# A minibinder meets a phage head closure protein

The starting design is a helical minibinder of 70 residues, modelled against the strands and loops of a Bacillus phage head closure protein (the sequence may be a single domain of it). All structures and outcomes here are computed predictions, and real binding may differ.

Target: MIYEEFPHVITFQRWEEVPDGGGGYVEKFTDYLTTEAFVGGITSREYYQAQQLQNPVDCNVYFPYRNDIEKTMRIIYENKVLTLKSDPIDQGGMHEIMNLKCQVTGVLKGNG

Starting design: SEEKELLARVIRRFFRQASEEDYRSIREQDDPDSLEFQAKIYYRALIRRFPNNNSPEKKEMLRRLKELIQ

Computed backbone of the complex, before any changes:
């Protein structure tokens, strides 16, 4: 089943102004949505090879239909930062599965 | 490739409301796992959305899509 083939988990983040506690604001990405997905085109070997050549890694992300994902959001997947290259595509116009063209642009660090 | 041509034919024949971006996403797809996933999408959609179409064309497309899902 197609929907049983979403083995991955992704988190969409939105760029927001967030209060800093001192009367001002900071801008940062904040979590917006976590969903099941299929992430295609990223493997440890392909990612490693692209990093050694300093080439960006293109990938596609498929997830259940929704209409609230914006090109200005980003995706966090297994500590990788994926930048959206285009608006989401409604596959075949079916309102069942979305497809996003993405590019790996970074890796999150845990040291804050 | 034969996989990309099959997917484009399926979309053109049965999913005529598909956008130009749909066709481009298939044509530009170099990842075999993503092509297999797209084949699964359209295989299941043909069955679910066109259950009363018994044409030889649909049957052949389903057969070929199933080969890609291997």
């Amino acid at each position: 089943m197609i929907y049983e083939e979403f083995p991955h988990v992704i988190t969409f983040q939105r760029w927001e102004e967030v209060p800093d506690g001192g009367g001002g604001y900071v801008e940062k990405f904040t979590d917006y949505l976590t969903t099941e997905a299929f992430v295609g085109g990223i493997t440890s070997r392909e990612y490693y090879q692209a990093q050694q050549l300093q080439n960006p890694v293109d990938c596609n992300v498929y997830f259940p239909y929704r209409n609230d994902i914006e090109k200005t959001m980003r995706i966090i997947y297994e500590n990788k930062v994926l930048t959206l290259k285009s608006d989401p595509i409604d596959q075949g116009g079916m309102h069942e599965i979305m497809n996003l063209k993405c590019q790996v642009t970074g890796v999150l660090k845990g040291n804050g | 490739s034969e996989e990309k041509e099959l997917l484009a034919r399926v979309i053109r024949r049965f999913f005529r409301q598909a956008s130009e971006e749909d066709y481009r996403s298939i044509r530009e797809q170099d990842d075999p796992d993503s092509l297999e996933f797209q084949a699964k999408i359209y295989y299941r959609a043909l069955i679910r959305r066109f259950p009363n179409n018994n044409s030889p064309e649909k049957k052949e497309m389903l057969r070929r899509l199933k080969e890609l899902i291997q």

The binder's third helix lies across the target's F38, Y62 and I97, and its R48 and R49 form salt bridges with the target's E96. Helix 2 and the loop before it meet the target loop running from I89 to M94. Each new design mutates the running best.

## Helix 3 and the loop leading into it

The first design makes Q38E in helix 3, where the glutamine rests against the target's Y62 and hydrogen bonds to both Y62 and Q91. It is superior by the score and becomes the running best. E38 keeps its Y62 contacts but not the Q91 bond. Elsewhere, binder S34 gains a hydrogen bond to target N60, while binder E28 loses its salt bridge to target K101. The benefit may come from this resettling more than from the new charge.

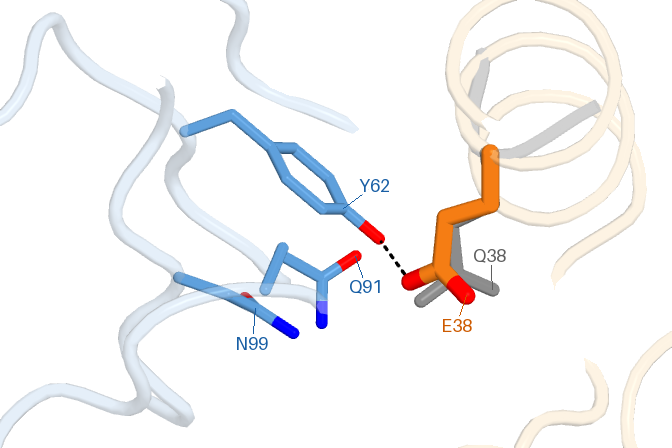
Q38E near target Y62, Q91 and N99, with the old side chain gray, the new one orange and target residues blue. Only one of the repeated predictions is pictured each time, with dashes for its possible hydrogen bonds; the description keeps to bonds found in a majority of the models.

Next come Q29D, D31S and S34T together. The binder's Q29 and S34 hydrogen bond to target N60, S34 also touches Y62, and D31 bonds to the target backbone at G41. The trio is predicted to impair binding. All those hydrogen bonds vanish, which probably outweighs the new contacts binder D33 makes with target F38, G40 and G41.

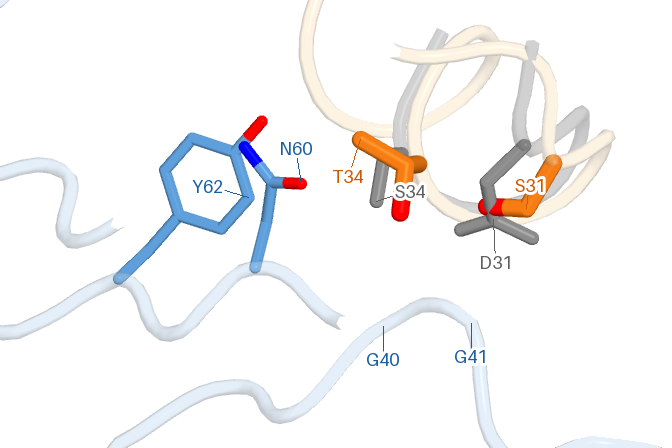
S34T and D31S beside target G40, G41, N60 and Y62.

I41L alters the helix 3 residue that leans on target I97. The result is far inferior by the score. Leucine still reaches I97, but the binder shifts position, suggesting that side-chain shape matters here as well as hydrophobicity.

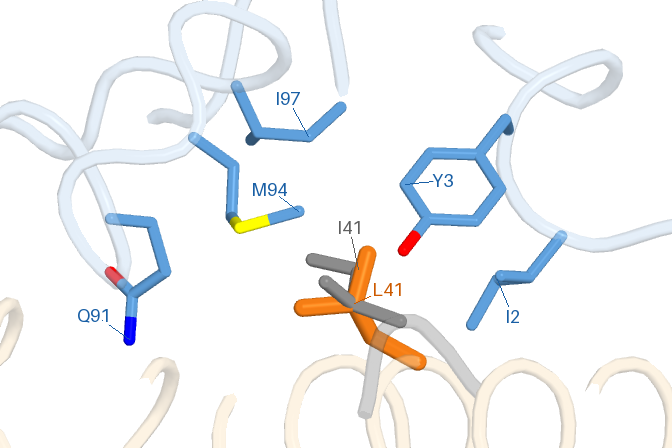
I41L with target Q91, M94 and I97.

S34L replaces the serine tucked against target N60 and Y62. This is predicted to destabilize the complex severely, leaving no reliable placement for the binder. Leucine cannot supply the side-chain hydrogen bond and may be too bulky.

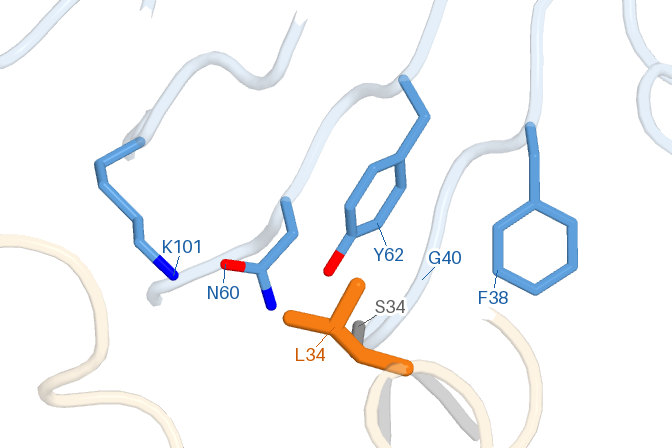
S34L overlaid on the earlier pose, near target N60 and Y62.

Another design combines Q29K and S34A, at the two partners of target N60, with F37I, at a ring nestled among target E5, F6, F38 and Y62. Predicted binding is greatly impaired, and the docking becomes uncertain. Lost hydrogen bonds and lost aromatic packing are both plausible causes, but cannot be separated.

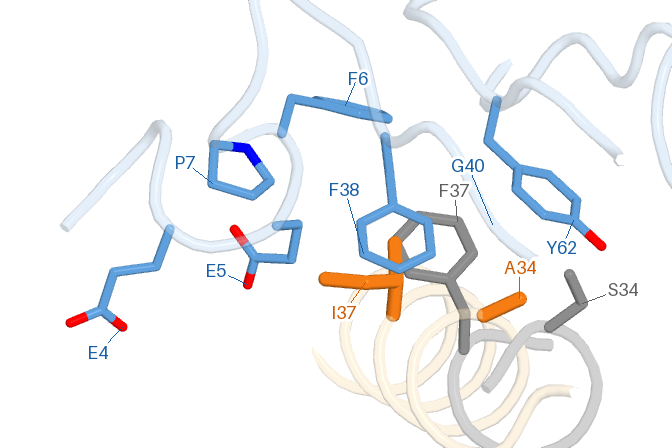
F37I and S34A among target F6, F38 and Y62.

D33E lengthens a helix 3 side chain that only grazes target F38. The mutation is predicted to stabilize the complex and is carried forward with Q38E. E33 lies against F38 and hydrogen bonds to the target's G41 backbone, apparently thanks to its extra reach. Binder Q17 also gains a bond to the target's G92 backbone, and binder K40 a salt bridge to target E5.

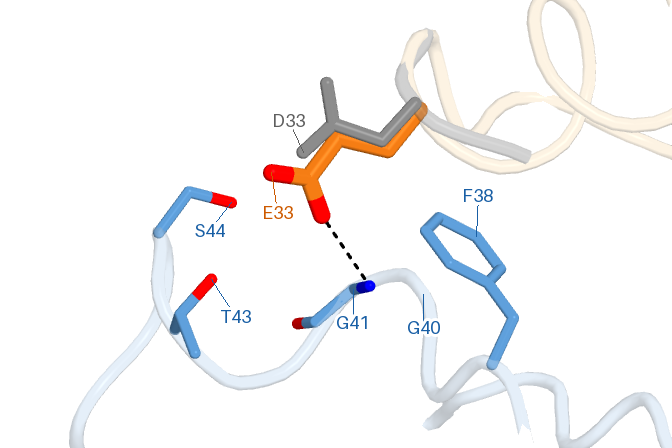
D33E beside target F38, G40 and G41.

## Helix 2 and the target loop around G92

D22N removes the charge from a helix 2 residue that touches target I89 and Q91 and hydrogen bonds to the G92 backbone. By the score it is far inferior, and no dependable bound arrangement emerges. Asparagine is similar in size and can also hydrogen bond, so the contacts offer little explanation.

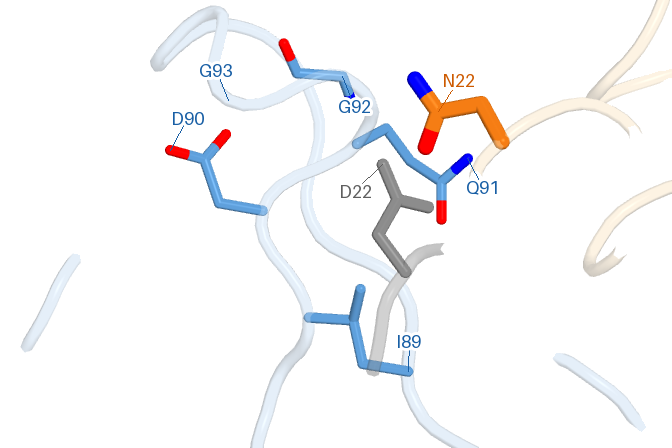
D22N overlaid on the earlier pose, with target I89, Q91 and G92.

The next design joins D22N to I11V and Q17E. I11, in helix 1, has no steady target contact, while the loop residue Q17 meets target G92 and G93. A large destabilization is predicted, with the binder's position unresolved. Since D22N does this alone, the other mutations cannot be judged.

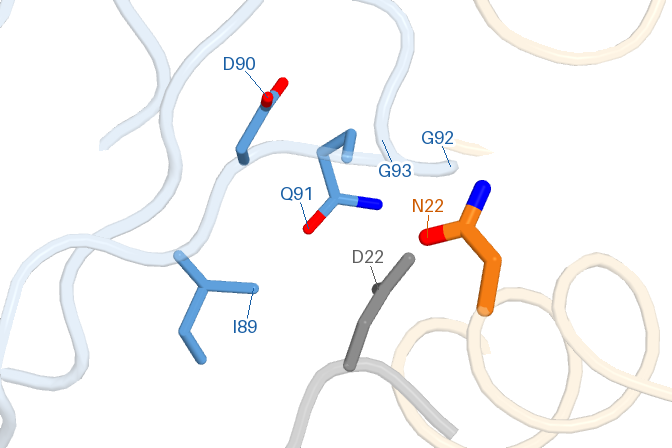
D22N from this design, superimposed on the earlier pose near target I89 through G93.

D22N is then combined with D30N and R49Y. The loop residue D30 makes no lasting contact, whereas R49 holds the target's M94 backbone and pairs with E96. This set is expected to impair binding sharply, and it yields no trustworthy pose. Tyrosine cannot form the salt bridge, though D22N could account for the result by itself.

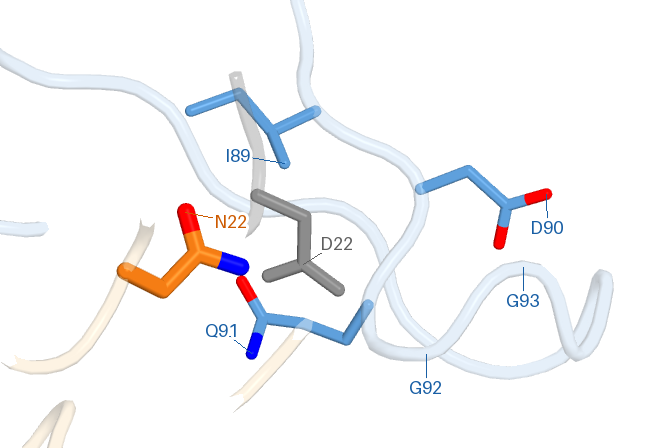
D22N placed on the earlier pose, facing target Q91, G92 and G93.

In the following design, D22N comes with R24K in helix 2 and K66L in helix 4, two positions without steady target contacts. The combination is predicted to improve binding, and all three mutations enter the running best. N22 keeps I89 and the G92 backbone bond, binder Y42 picks up target Q91, and binder K40 loses its salt bridge. K24 and L66 still make no steady contact. They may act through the binder's own fold, but neither can be credited individually.

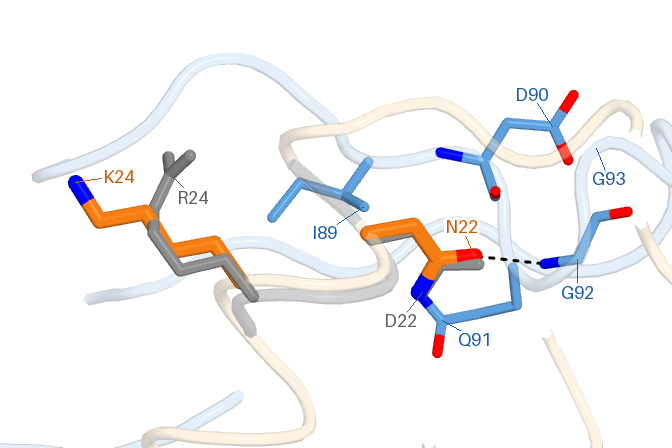
D22N and R24K, with target I89, Q91 and G92.

## Facing Y62 and K101

E38Y puts an aromatic ring where glutamate hydrogen bonds to target Y62. The complex is predicted to be strongly destabilized, with no clear docking. A site that accepts glutamine and glutamate may lack room for tyrosine.

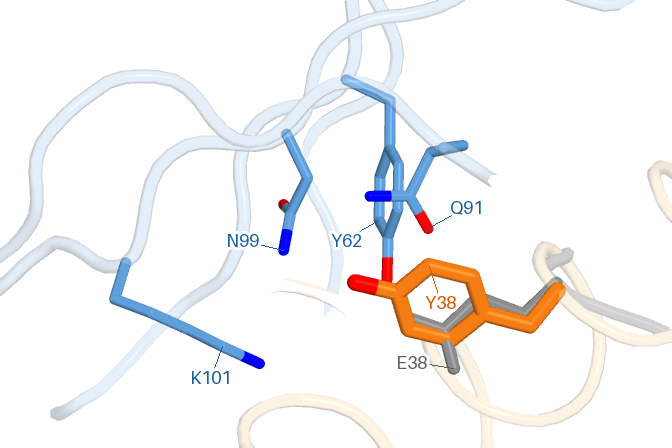
E38Y overlaid on the earlier pose, near target Y62, Q91 and N99.

In helix 2, S25Y enlarges a serine that just brushes target I89 and K101. This design is greatly inferior by the score, and the binder cannot be placed with confidence. The light contact may mark a narrow gap that a ring would crowd.

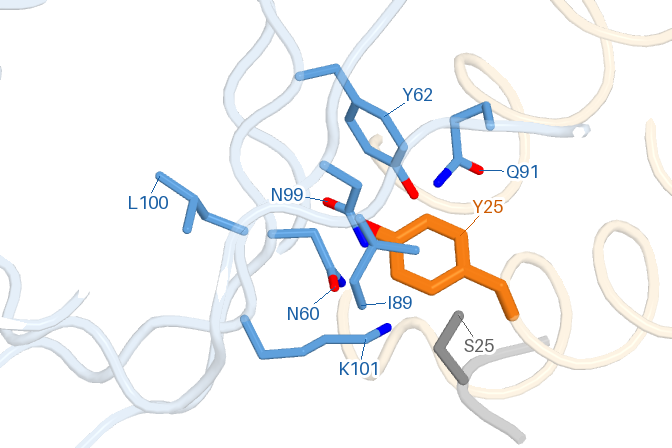
S25Y superimposed on the earlier pose, with target I89, N99 and K101.

## The target's N-terminus, aromatic patch and G92 loop

R44N changes a helix 3 arginine that lies against target Y3 and forms a salt bridge with E5. Predicted binding is essentially unchanged, so the running best keeps R44. N44 hydrogen bonds to target E4 and the I2 backbone, while binder K40, Y43 and I69 gather against I2. One set of contacts seems to substitute for the other.

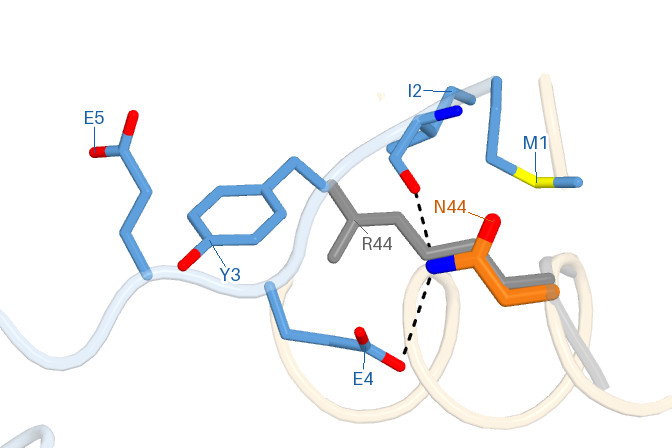
R44N alongside target M1 through E5.

A18N replaces a loop alanine sitting against target G92. It is inferior by the score. N18 only skims G93, and despite new hydrogen bonds elsewhere, binder N22 loses target I89 and binder Y42 loses its packing against Q91 and M94. A methyl group probably fits this close approach to the backbone better than a larger polar amide.

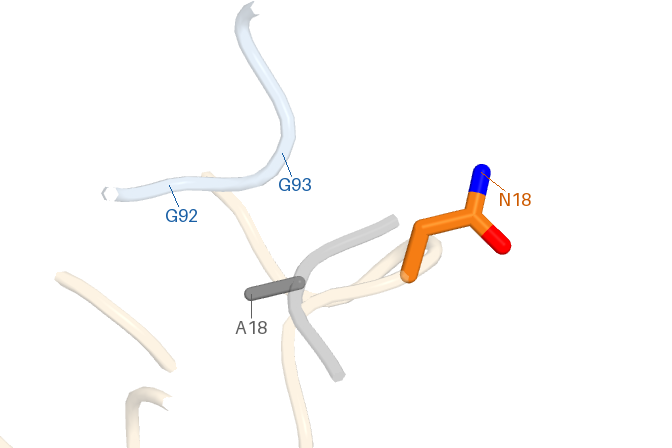
A18N next to target G92 and G93.

F37V trims the helix 3 ring that contacts target F6, F38 and Y62. The prediction is a major impairment of binding. Valine retains F38 and Y62 but no longer reaches F6, so it likely leaves this aromatic patch underfilled.

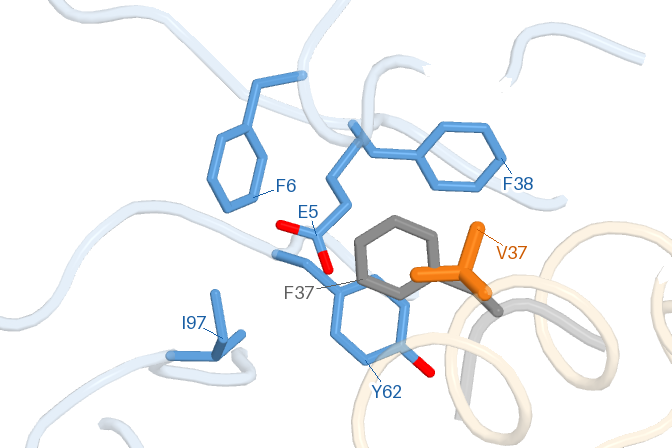
F37V among target F6, F38 and Y62.

F15I swaps out a loop phenylalanine that covers target G92 and M94. It is predicted to destabilize the complex heavily, and no convincing pose remains. A flat ring may lie over glycine and methionine in a way that branched isoleucine cannot.

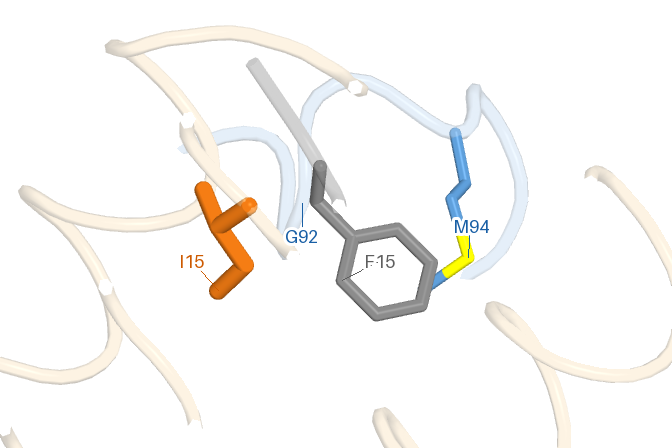
F15I overlaid on the earlier pose, beside target G92 and M94.

## What this target wants from a binder

The overall best design carries D22N, R24K, D33E, Q38E and K66L. It is far superior to the start by the score, and its interface is predicted with confidence.

Final design: SEEKELLARVIRRFFRQASEENYKSIREQDDPESLEFEAKIYYRALIRRFPNNNSPEKKEMLRRLLELIQ

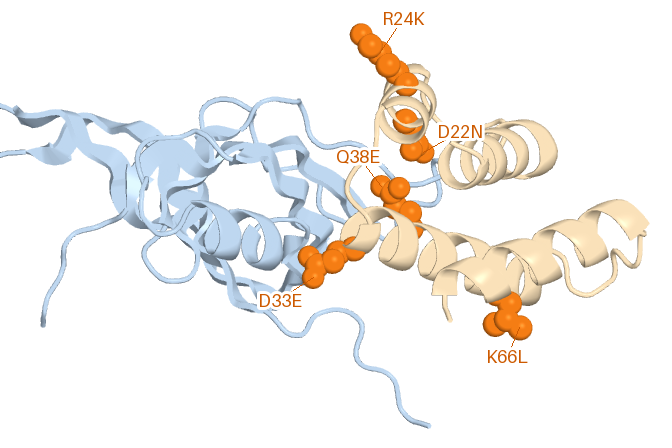
The final complex, with the target pale blue, the binder pale orange and the mutated side chains as orange spheres.

The predictions favor closely fitted hydrophobic residues on the binder: phenylalanine at 37 for the target's aromatic patch, phenylalanine at 15 over G92 and M94, and isoleucine at 41 against I97. Around them, they favor polar groups with suitable reach, namely glutamate at 33 for the G41 backbone, glutamate at 38 for Y62, and the binder's Q29 and S34 for N60. Binder Y42, R48 and R49 hold the target's G92 to E96 stretch, though none is tested alone.

Position 44 accepts either arginine or asparagine, while asparagine at 22 is favored only in company with R24K and K66L. The predictions argue against enlarging the small residues at 18, 25 and 34, placing tyrosine at 38, or trading either key phenylalanine for a branched aliphatic side chain.